Antibody substitutions against a PrtN family protein

The target is a pyocin activator PrtN family protein from Pseudomonas oryzihabitans: MNTLDQLRRAFDTPTPTITQVREKFFPNLQTDKYLLRLIRAGKVQLKADKLWDSPKSPYVVHLTDLAAFLDARAGQHQAPTAAAPDAAA

The starting antibody Fv, numbered sequentially along each chain: VH: QVQLVQSGGGVVQPRRSLRLSCAASGFTFSDYSMHWVRQAPGKGLEWVAVIWAEFNLKYYADSVKGRFTVSRDNSKNTLYLQMNSLRAEDTSVYYCARGKGDALTKIALNFALETWGQGTLVTVSS VL: QPVLTQPPSASGSPGQRVTISCSGSSSDAGGIRVNWYQQLPGTAPKLLIYSNNKRPSGVPDRFSGSKSGTSASLAISGLQSEDEAVYYCAAPDPSDIFTAVFGGGTKLTVL

All structures and binding effects here are computed rather than measured, with each verdict resting on how a structure prediction model rates the interface.

How does heavy Y59→H + light D28→E + light D96→R compare with the start, our first incumbent? It is far inferior by the score and has no reliable pose. Light D96 originally forms a salt bridge with target R73, so arginine may bring repulsion. Contacts from heavy Y59 to target R73 and light D28 to target Y34 and K43 are also at stake.

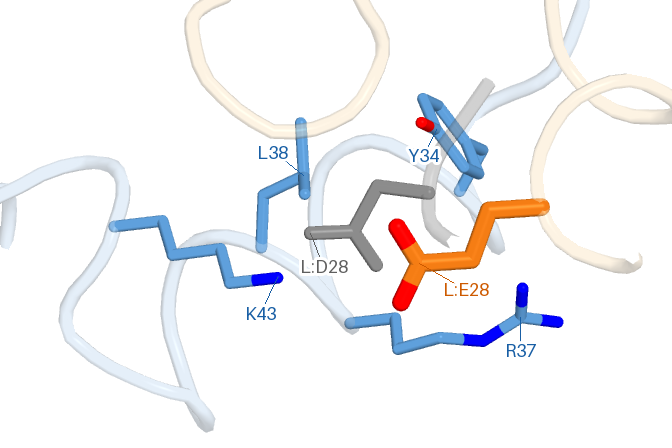
Light D28→E near target Y34, R37 and K43, with the old side chain gray, the new one orange and target residues blue. In every panel, a dashed line is a polar contact in that particular model; the discussion ignores those that don't recur across predictions.

What about heavy Y59→Q + heavy I107→M + light G31→W? This mutant is predicted to impair binding. Light W31 reaches target T31 and Y34, while heavy Q59 trades aromatic packing for a hydrogen bond to the target R73 backbone. The pose shifts and heavy E54, F55 and K106 lose contacts with target K24, perhaps outweighing the gains.

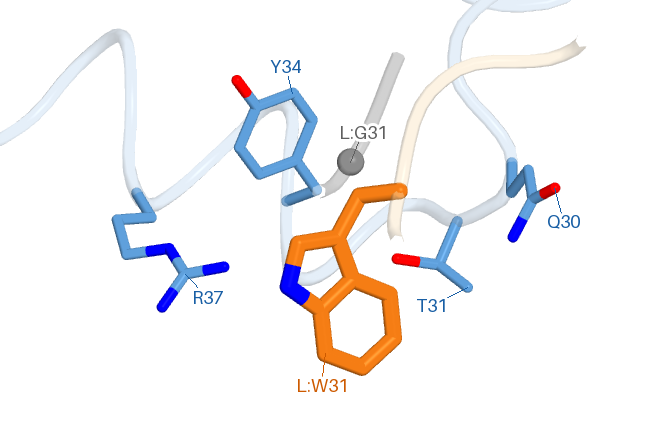
Light G31→W beside target Q30, T31 and Y34.

How does light G31→I + light I32→L + light D96→E fare? By the score it is greatly inferior. In the incumbent, these positions meet target Q30, Y34 and R73, respectively. The mutant cannot be placed with confidence, so its contacts offer no explanation.

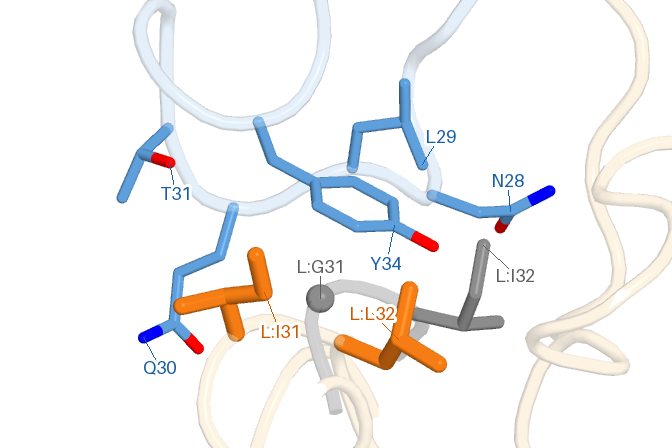
Light G31→I + light I32→L near target L29, Q30 and Y34.

What does light S95→D do alone? Predicted binding is essentially unchanged, and the incumbent stays. Serine has no consistent partner, whereas aspartate forms a salt bridge with target K43. The cost of pulling water from both charges may cancel the benefit.

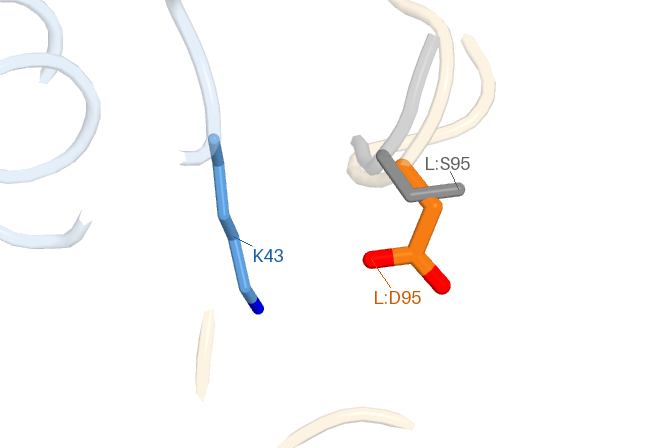
Light S95→D with target K43.

And heavy E54→W? It scores about level and is not kept. The salt bridge to target K24 gives way to packing against target R9 and a backbone hydrogen bond to target Q6, apparently an even exchange.

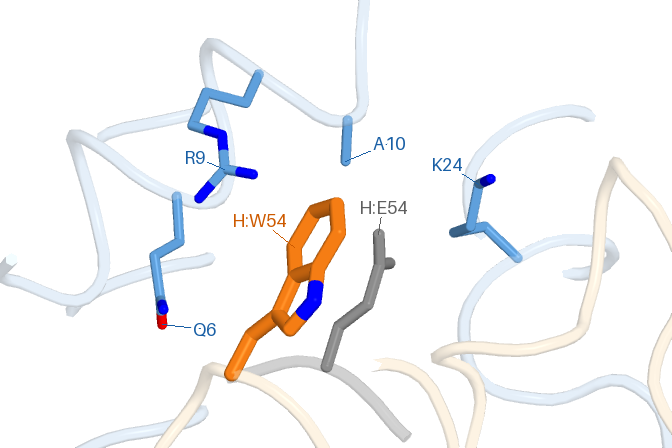
Heavy E54→W among target Q6, R9 and K24.

What follows from heavy N56→L + light G31→L + light R33→N? The combination is predicted to impair binding severely, and no dependable pose emerges. Heavy N56 is peripheral, but light G31 and R33 hydrogen-bond to the backbone of the target's P27 to Q30 loop. Disturbing that pairing is one possible cause.

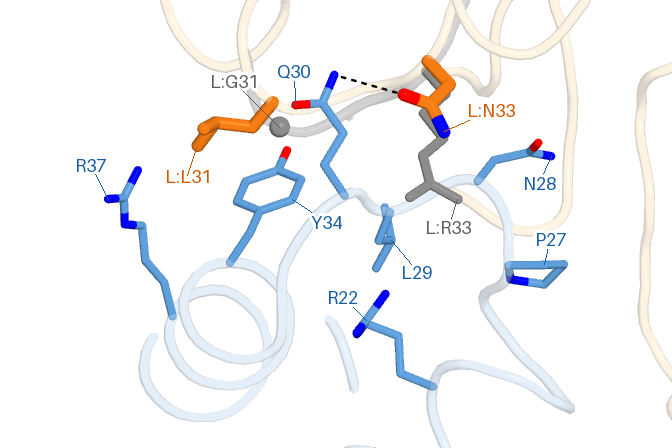
Light R33→N + light G31→L near target P27, N28, Q30 and Y34.

Where does heavy K58→L + light D28→Q + light R33→N stand? It is inferior by the score. Light N33 retains the backbone pairing with target N28, and heavy L58 gains one with target G75. However, neutral light Q28 loses the salt bridge to target K43 and only grazes target Y34. Heavy-chain hydrogen bonds to target K24 also disappear, so the cost may be shared.

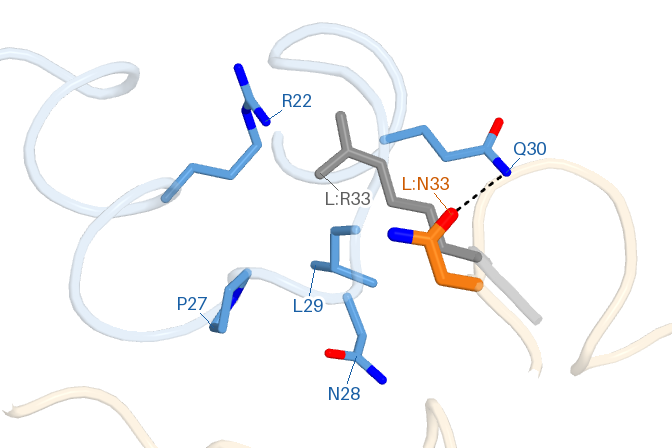
Light R33→N with target R22, P27, N28 and Q30.

What is the effect of heavy I107→A + heavy F111→Y + light I32→F? It is predicted to improve binding and becomes the incumbent. Heavy A107 rests against target K24 and heavy Y111 against target N28, where their predecessors make only glancing contact. Light F32 meets target L29 in place of Y34, and heavy L109 gains target F25 and P27. A closer fit around the target loop seems likely, though no single substitution can be credited.

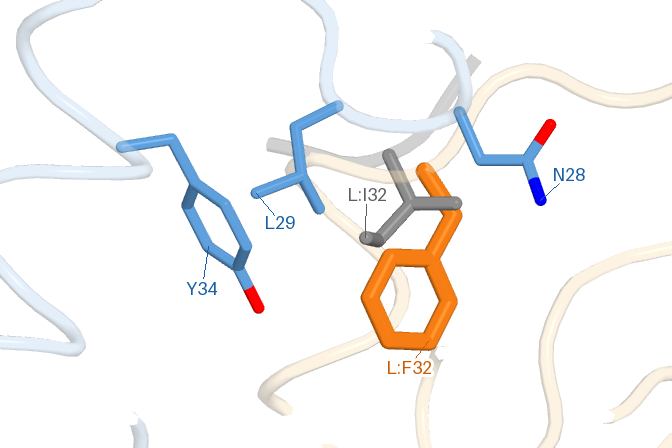
Light I32→F near target N28, L29 and Y34.

How does heavy F55→H + heavy N56→L + light D28→S compare with this incumbent? The score rates it far inferior. Heavy H55 hydrogen-bonds to target Q6 but gives up phenylalanine's contacts with target L7 and F25, a hydrophobic patch that probably suits a polar ring poorly. Light S28 also loses the salt bridge to target K43, and heavy L56 finds no lasting partner.

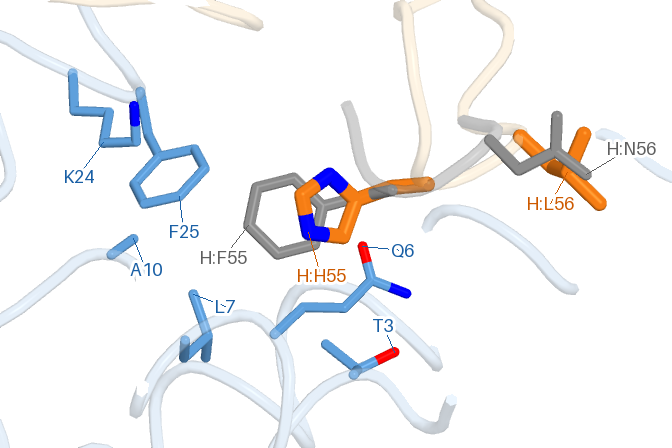
Heavy F55→H + heavy N56→L near target Q6, L7 and F25.

What does heavy E54→W do in this background? Again the score hardly moves, so glutamate stays. Tryptophan gives up the salt bridge to target K24 and this time merely brushes target Q6, suggesting that the bridge contributes little.

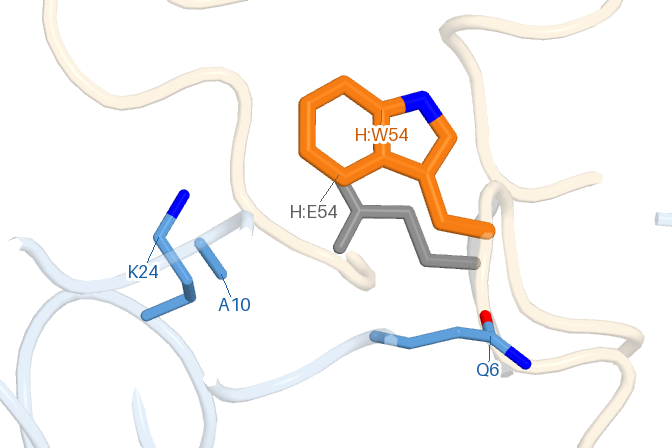
Heavy E54→W with target Q6, A10 and K24.

What about heavy L109→F + light G30→L + light F98→S? This mutant is predicted to impair binding greatly. None of the new residues engages the target steadily. Serine forfeits light F98's contacts with target F26, F69 and R73, heavy F109 loses target F25 and P27, and light L30 loses a hydrogen bond to target Q30. The missing hydrophobic packing plausibly explains much of the decline.

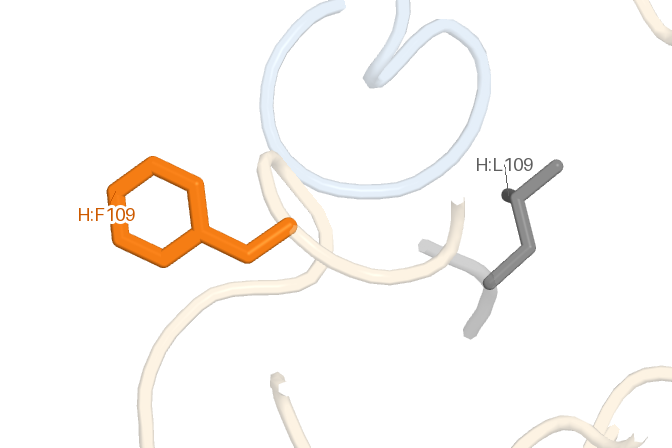
Heavy L109→F, with the old binder laid onto the new pose and no target residue near enough to draw.

How does heavy F55→L + heavy L57→I + light G31→A fare? It scores as inferior. Heavy I57 adds target R73 and light A31 adds target Y34, but heavy L55 leaves target Q6, L7 and F25 for L70, and heavy L109 loses its packing. Leucine may be too small to cover the patch that phenylalanine spans.

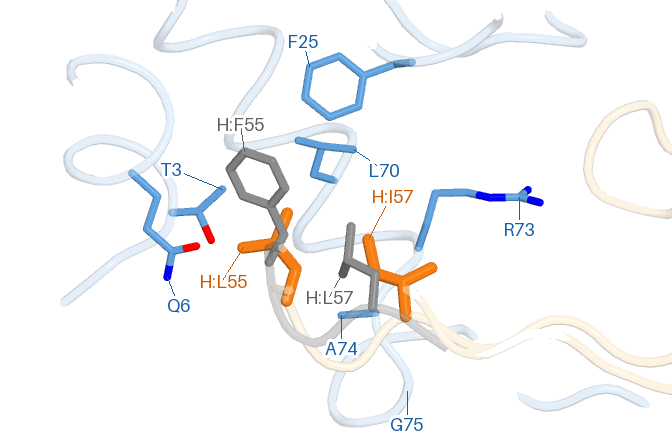
Heavy F55→L + heavy L57→I near target F25, L70, R73 and A74.

What comes of heavy K106→T + heavy Y111→A + light D96→S? The mutant is far inferior by the score, and its placement is uncertain. The original residues engage target K24, N28 and R73, respectively. Removing the heavy Y111 ring or the light D96 charge could be costly, but their effects cannot be separated.

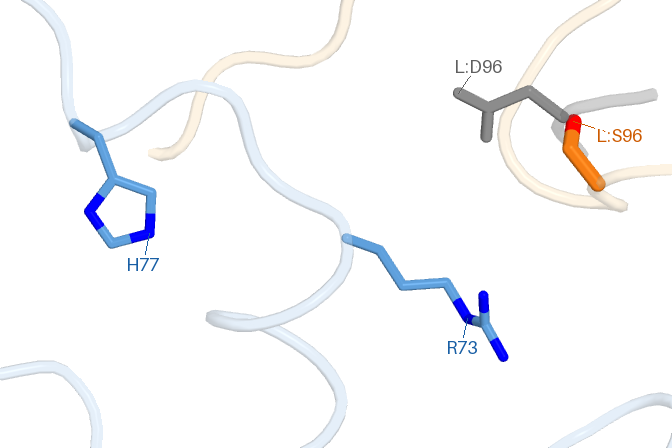
Light D96→S with target R73 and H77.

Where does heavy K58→R + light R33→Y + light P92→G stand? Superior by the score, it takes over as incumbent. Light Y33 keeps the backbone pairing with target N28, lies against target L29 and Q30, and removes a positive charge near target R22. Heavy R58 settles against target H77, while light G92 loosens contact with target N28. Relief of repulsion may contribute, although asparagine also removes that charge, in combinations that score poorly.

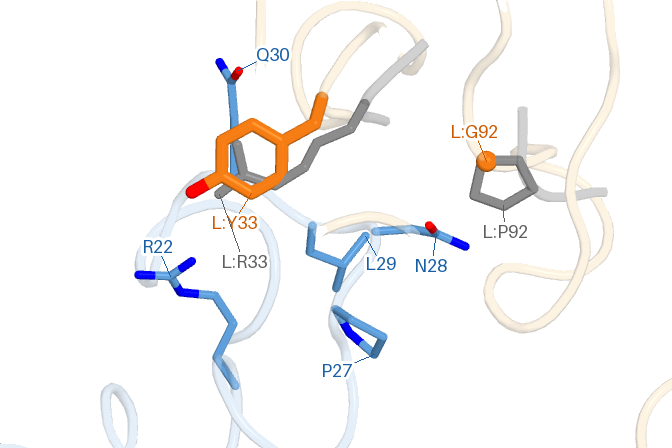
Light R33→Y + light P92→G near target R22, N28, L29 and Q30.

What does light G31→H do alone? It is predicted to improve binding and is kept. Histidine preserves glycine's backbone pairing with target Q30, adds a hydrogen bond to target T31 and leans on target Y34. A compact polar ring seems to suit this spot. Tryptophan and alanine also reach target Y34, but without that added bond, and their companion substitutions prevent a clean comparison.

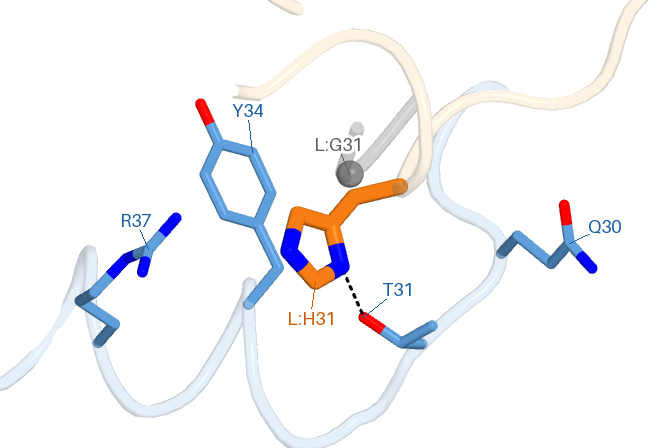
Light G31→H beside target Q30, T31 and Y34.

The best design overall, far superior to the start by the score and confidently modelled, carries heavy K58→R + heavy I107→A + heavy F111→Y + light G31→H + light I32→F + light R33→Y + light P92→G: VH: QVQLVQSGGGVVQPRRSLRLSCAASGFTFSDYSMHWVRQAPGKGLEWVAVIWAEFNLRYYADSVKGRFTVSRDNSKNTLYLQMNSLRAEDTSVYYCARGKGDALTKAALNYALETWGQGTLVTVSS VL: QPVLTQPPSASGSPGQRVTISCSGSSSDAGHFYVNWYQQLPGTAPKLLIYSNNKRPSGVPDRFSGSKSGTSASLAISGLQSEDEAVYYCAAGDPSDIFTAVFGGGTKLTVL

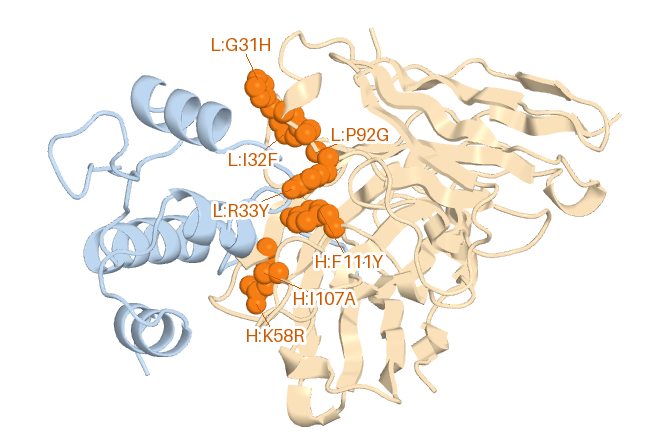
The final complex, with the target pale blue, the binder pale orange and side chains that differ from the start as orange spheres.

The predictions favor a binder that pairs with the backbone of the target's P27 to T31 loop and surrounds it with rings: light H31, F32 and Y33, and heavy Y111. Only histidine's benefit is isolated, while the others arrive in groups, as does the small heavy A107 beside target K24. They also favor large hydrophobic residues over target F25 and F26, supplied by heavy W52 and F55 and light I97 and F98.

Salt bridges give mixed evidence. Adding one at light 95 or removing one at heavy 54 changes little. Every mutant replacing light D28 or D96 scores as inferior, so keeping both is prudent, although neither is changed alone and the D96 bridge is not among the final contacts. The predictions argue against smaller or polar replacements for heavy F55 and light F98, and against combinations that gain new contacts at the expense of the heavy chain's hold on target F25 and its neighbors.